Fitting a minibinder to a gamma-butyrobetaine hydroxylase-like protein

A surface that mixes hydrophobic side chains, charges of both signs and exposed loop backbone poses an awkward chemical problem: a binder has to cover the greasy parts while finding partners for the polar groups it takes out of water. This site, on the gamma-butyrobetaine hydroxylase-like N-terminal domain-containing protein from a Planctomycetota bacterium, had all of these features. Every structure and binding outcome described here came from computation, and none was measured.

Target sequence: MSTLVGLRRDGAAICFTWQDGVEACLMPRALRVVCPCAHCVSEVTGRRLLDPATVPDDLGLVDMQPVGNYAYRLLFDDGHDSGIFRLELLHEMSRAADGSAS

Starting minibinder, 93 residues: GEEFEDQLNKIIKLMKKQKIPKKDISIIINLVKVGFDILDPDDEDMEKDILNDFKKYISEEIAKLIIKLIKYIKKNGSKKQRILFILELIKLQ

Here is the predicted structure of the unmutated complex.
């Protein structure tokens, strides 16, 4: 599991730096549409309950709160504040976005 | 089985008695989902960490019972028991 070594805001984006050299800036909407919480993903079917078309393009992130050393709770400005994003998910999203090495 | 049902019912009863705000129940549910990802039924590595996070919202007694049930379910490999646990917590909202 890669270690998070840097976390900063850059305008509306949240920028992650990982010990393995991965770097990425993610917009709050990108995080919101993949929220893993029980209101966004059906426990029974595994299907995403959240319709991404309902999430505004200009969604903001109000806060990020550490959950132990293994996750962050993200508070979005649409009032959604129960999502807990494990570091492994954040790293996966960072790696996918870090295709900028091209 | 019968041990799963007894442990689940005890957790639900204690959570109802604590009268936890609905907003906090949502956070607890999502901590439970994280617990299924990070807890290993055969060791205690992450138990203290997630216990401290649960304790922000519920008593230590309830938090320990939740961690024990997650590990029990994971040892059984039972998707049905996981679903039932999460659905019962959702009903508290």

The binder's second helix crossed the middle of the site. Its N30 hydrogen-bonded to the backbone of target A38 and S82, its L31 and V34 leaned on target I84, and its K23, K33 and D37 formed salt bridges with target D81, E43 and R86, respectively. The third helix gathered around target Y70, and the fifth lay against target E43 and V44. Each trial altered the working design, meaning the best one found so far.

Trial 1, N30->V/D53->Y, underperformed the starting design badly in silico. Binder N30 had bonded to the target's loops, while D53 had hydrogen-bonded to target Y70 and the backbone of G68. The variant could not be placed reliably. Valine's side chain cannot hydrogen-bond and tyrosine needs far more room than aspartate, so either substitution could have been responsible.

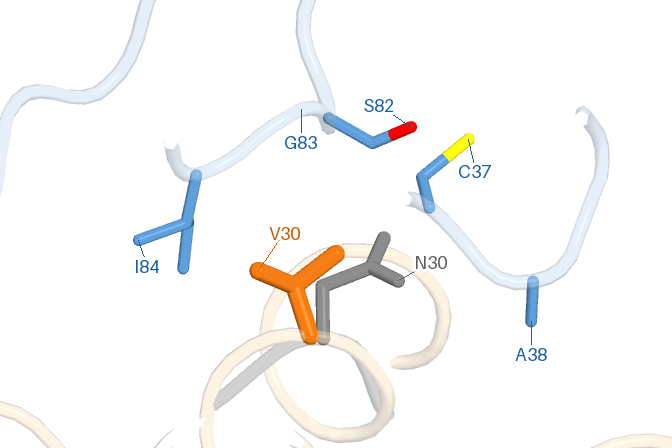
N30->V laid onto the earlier design's pose, with the old side chain gray, the new one orange, and target C37, A38, S82 and I84 blue. The close-ups each come from a single predicted structure, whose polar contacts are dashed; the discussion ignores those that don't recur across predictions.

In trial 2, N30->D/S78->E, predicted affinity was much lower. Binder D30 still touched target C37 and I84 and bonded to the A38 backbone, but the bond to S82 was gone. Asparagine can donate a hydrogen bond and charged aspartate cannot, a plausible cause. Binder loop position 78 made no lasting target contact in either form, though its effect was not isolated.

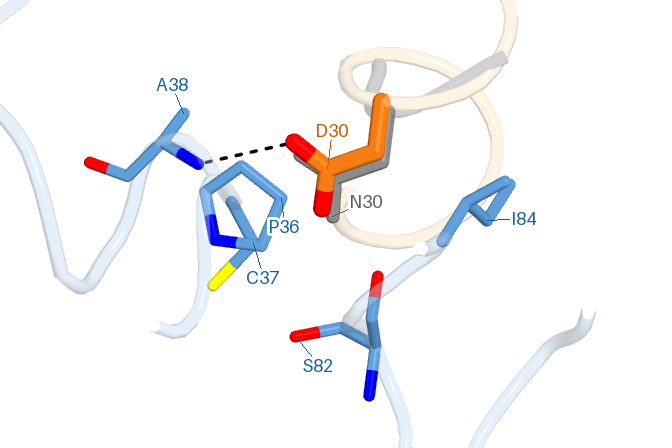
N30->D among target P36, C37, A38, S82 and I84.

Trial 3 combined I27->Y/V34->R/D53->L/I86->A and fell far behind in silico. No dependable complex emerged. Binder V34 had nestled against target Y70, I84 and R86, so arginine there may have brought both crowding and charge repulsion. The other substitutions altered residues facing target R73, Y70 and E43, leaving the cause open.

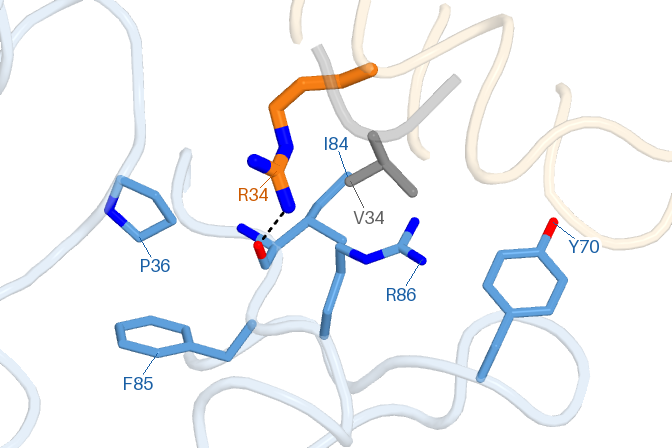
V34->R beside target Y70, I84 and R86.

Trial 4, K33->R/I50->M/D53->I, gave higher predicted affinity. Binder R33 kept the salt bridge to target E43 and traded contact with C37 for a hydrogen bond to the P36 backbone. Arginine's broad guanidinium group can serve several acceptors at once, which may have helped. On the third helix, M50 no longer held steady contact with target Y70, and I53 touched target V67 without aspartate's hydrogen bonds, while binder D49 picked up a bond to Y70. All three substitutions were carried forward.

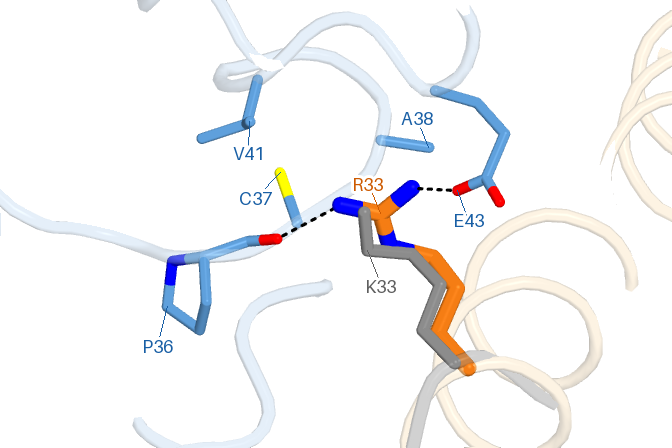
K33->R with target P36, A38, V41 and E43.

With N30->D/R33->K/K55->S in trial 5, predicted affinity dropped far below that of the new working design. The binding position became uncertain. Binder K55 had made no persistent target contact, and lysine at 33 had been compatible with the starting complex, so suspicion fell mainly on D30, as in trial 2.

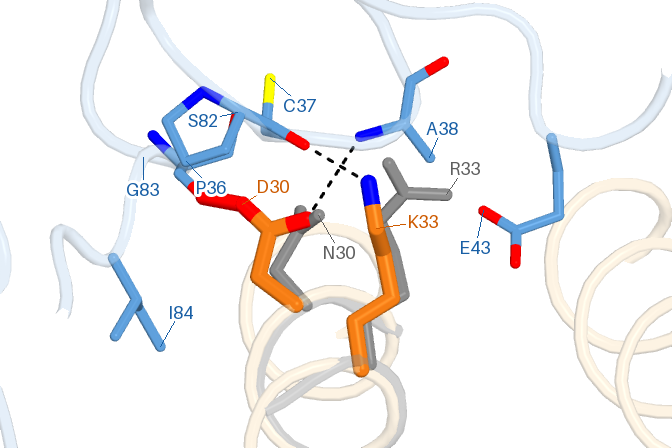
N30->D/R33->K near target P36, A38, E43 and S82.

Trial 6, L31->G/I86->L/L87->F, underperformed heavily in silico. There was no trustworthy arrangement to inspect. Glycine removed the binder side chain that had covered target I84 and may also have loosened the second helix. The fifth-helix substitutions kept hydrophobic character but changed the shapes offered to target E43 and V44.

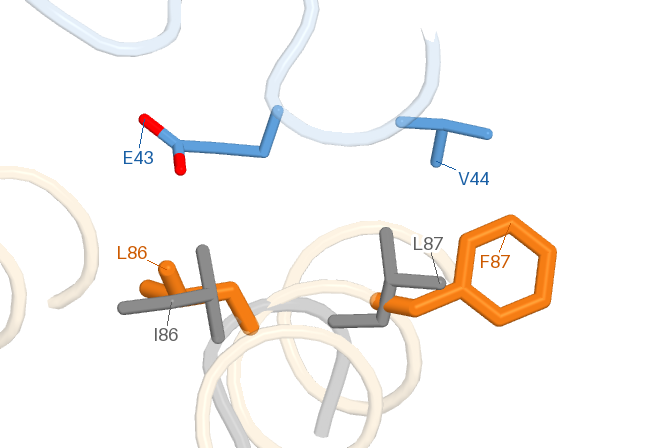
I86->L/L87->F opposite target E43 and V44.

Trial 7 introduced K23->N/I27->D/I86->Y, and predicted affinity fell steeply. Binder K23 had paired with target D81, I27 had rested against target R73, and I86 against target E43. Removing a positive charge and adding a negative one near D81 could have been unfavorable, although the model gave no settled placement to check.

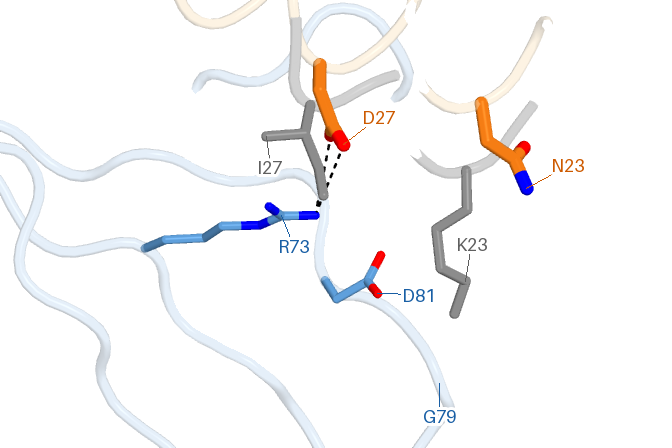
K23->N/I27->D near target R73, G79 and D81.

Trial 8, I27->E/M46->A/I53->L/I83->M, also had much lower predicted affinity. Its docking was unresolved. An acid at binder position 27 might seem a partner for target R73, but target D81 was nearby too. Alanine also cut away most of the binder side chain that had reached target Y70 from position 46, and the remaining substitutions reshaped residues touching target V67 and V44.

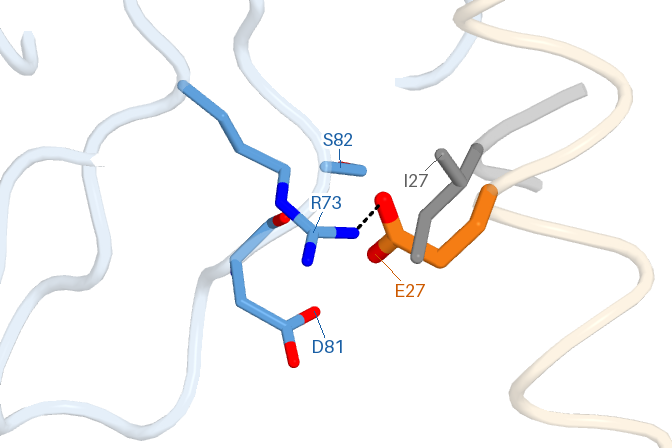
I27->E with target R73, D81 and S82.

In trial 9, N30->T/M46->L/Y57->Q/I86->K underperformed by a wide margin in silico. No convincing complex was predicted. Threonine is polar, but shorter than asparagine and branched, and probably could not span the same target backbone groups. Substitutions at binder M46, beside target Y70, and I86, beside target E43, may have contributed; binder Y57 had only grazed target R73.

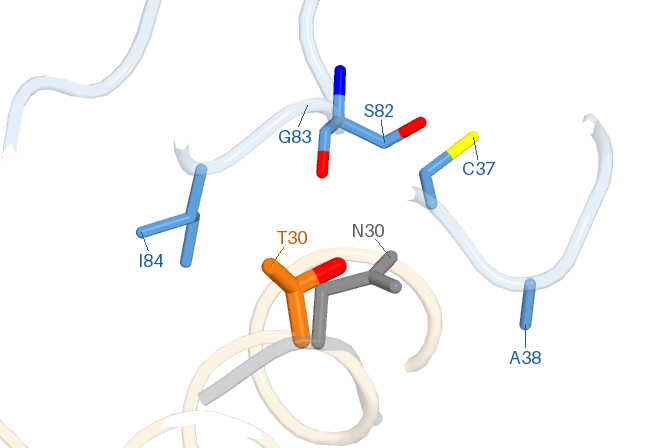
N30->T laid onto the earlier design's pose, with target C37, A38, S82 and I84.

Trial 10, N30->G/L31->A/D37->L/I86->L, lowered predicted affinity sharply. It removed the binder's amide at 30, shortened a side chain covering target I84, and took away the acid paired with target R86. With so much altered and no reliable structure, these possible costs could not be separated.

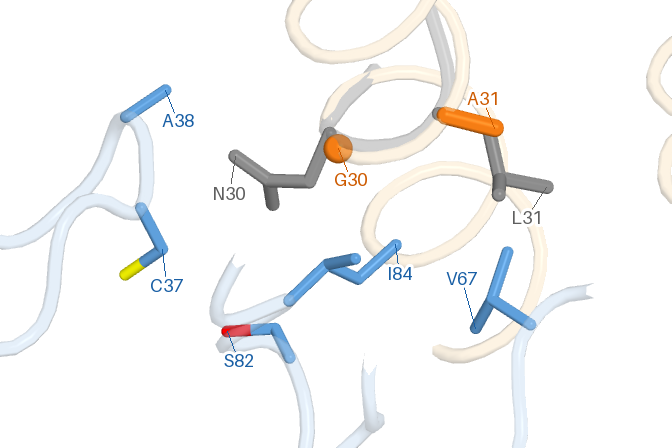
N30->G/L31->A laid onto the earlier design's pose, with target A38, V67, S82 and I84.

Trial 11, I28->T/I90->M, outperformed the working design in silico. On the fifth helix, I90 had scarcely reached target A38, whereas the longer, more flexible methionine settled against it. Elsewhere, binder I38 gained contact with target R86, binder I83 with target E43, and binder Q93 hydrogen-bonded to target H39. Position 28 had no regular target contact before or after, making M90 the likelier contributor. Both substitutions were kept.

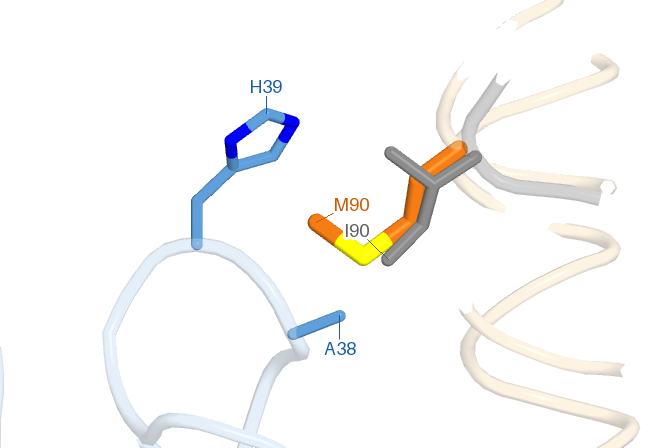
I90->M beside target A38 and H39.

For trial 12, V34->D/I53->V/Y57->N/I83->N, predicted affinity was far lower. The binder found no well-defined position. Aspartate at 34 could in principle pair with target R86, but valine had also covered target I84, and burying a charge against hydrocarbon is costly. Binder N83 likewise put a polar group where isoleucine had met target V44.

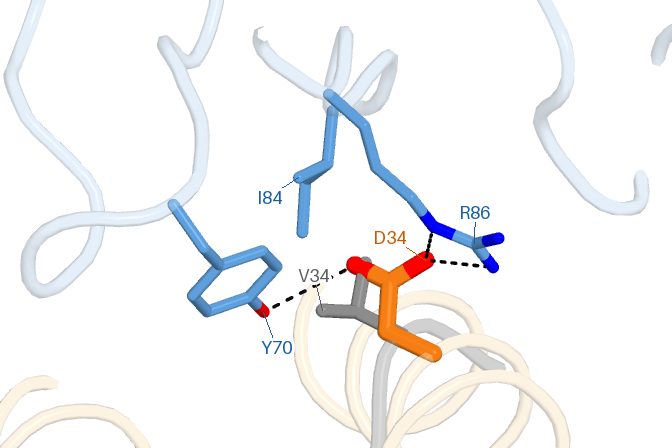
V34->D with target Y70, I84 and R86.

Trial 13, K23->N/R33->N/I38->V, underperformed in silico. Binder N23 only brushed target D81, losing the salt bridge. N33 hydrogen-bonded to target E43 but gave up arginine's charge pairing and its contacts with P36 and A38, and binder R82 lost its bridge to E43 as well. The smaller V38 reached target Y70 but no longer R86. The shorter side chains apparently sacrificed both electrostatic attraction and packing.

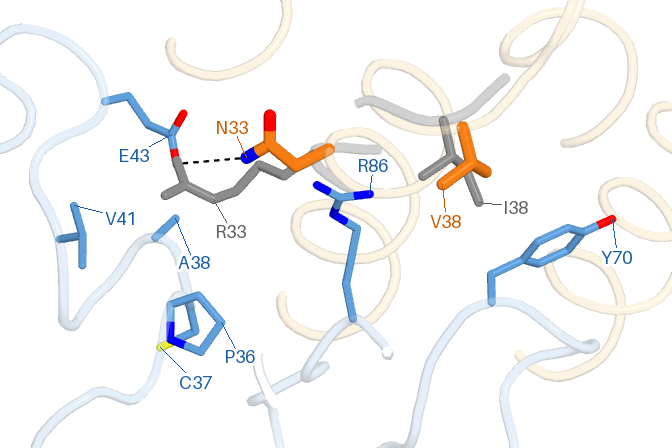
R33->N/I38->V with target P36, A38, E43, Y70 and R86.

Trial 14 made I27->V/V32->A/D49->I/I53->D, and predicted affinity rose. Restored binder D53 again hydrogen-bonded to target Y70 and the G68 backbone, while I49 gave up a hydrogen bond and offered Y70 a nonpolar surface. This exchange of acidic and hydrophobic positions may have suited tyrosine, with its polar hydroxyl and greasy ring. Binder V34 also regained contact with Y70. V27 kept touching target S82 but left R73, and A32 had no consistent target contact. All four substitutions entered the working design.

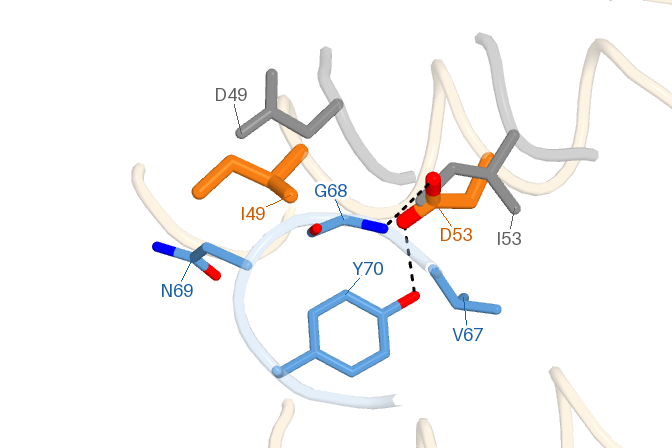
D49->I/I53->D by target V67, G68, N69 and Y70.

Trial 15, D37->Y/R82->Y/M90->L, underperformed severely in silico. The tyrosines removed the binder charges paired with target R86 and E43, and leucine replaced the methionine against target A38. Lost salt bridges were a reasonable explanation, but the predicted placement was too uncertain to confirm it.

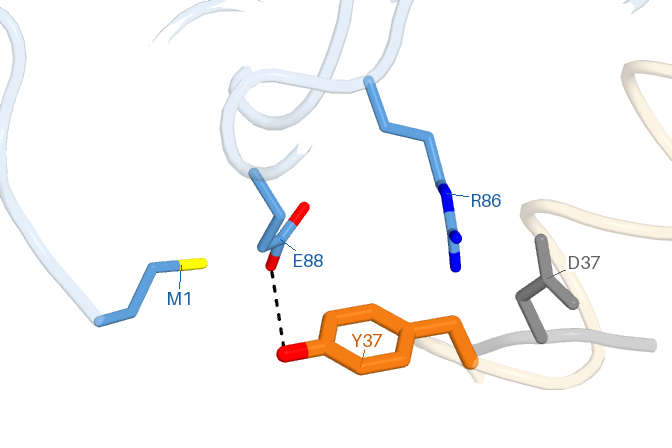
D37->Y near target M1, R86 and E88.

Trial 16, I38->T/K56->S, gave lower predicted affinity. Binder T38 stayed against target R86 but lost Y70, and S56 lost lysine's faint contact with target P66. The salt bridge from binder D37 to R86 also disappeared, along with the contacts of binder M46 with Y70 and binder I83 with target E43. A smaller, more polar residue at 38 may have unsettled its neighbors.

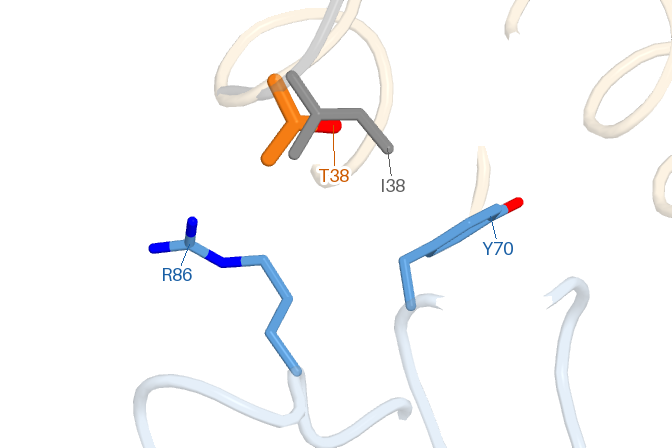
I38->T beside target Y70 and R86.

The best design overall came from trial 14. It carried I27->V/I28->T/V32->A/K33->R/D49->I/I50->M/I90->M relative to the start, which it far outperformed in silico, and its interface was predicted with confidence.

Final sequence: GEEFEDQLNKIIKLMKKQKIPKKDISVTINLARVGFDILDPDDEDMEKIMLNDFKKYISEEIAKLIIKLIKYIKKNGSKKQRILFILELMKLQ

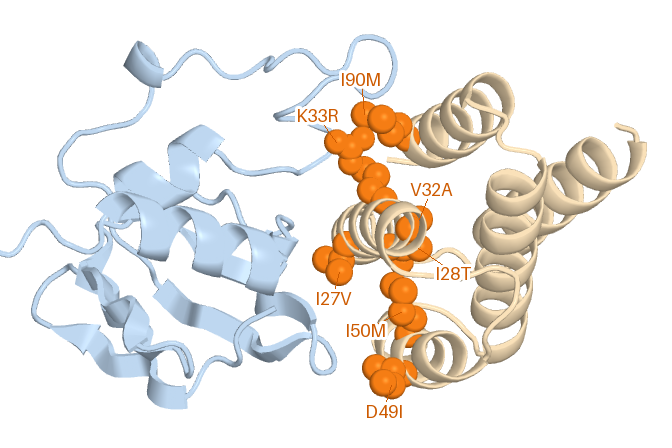
The final complex, with the target pale blue, the binder pale orange, and side chains that differ from the start as orange spheres.

For this target, the predictions favored a binder that met exposed backbone with well-placed polar groups: asparagine at 30 for target A38 and S82, arginine at 33 for target P36 and V41, and aspartate at 53 for target G68 as well as the Y70 side chain, although isoleucine at 53 also appeared in an improved design. They favored complementary charges, with binder K23 facing target D81, binder R33 and R82 facing target E43, and binder D37 facing target R86.

They also favored hydrophobic cover: binder V34, I38, M46, I49 and M50 around target Y70, binder L31 on target I84, binder I83 and L87 on target V44, and binder M90 on target A38. Because substitutions always came in groups, each single-position preference remained an inference. The patterns the predictions disfavored were replacing binder N30, charging position 34, placing an acid at 27, shrinking 31 or 38, and neutralizing the residues that formed salt bridges.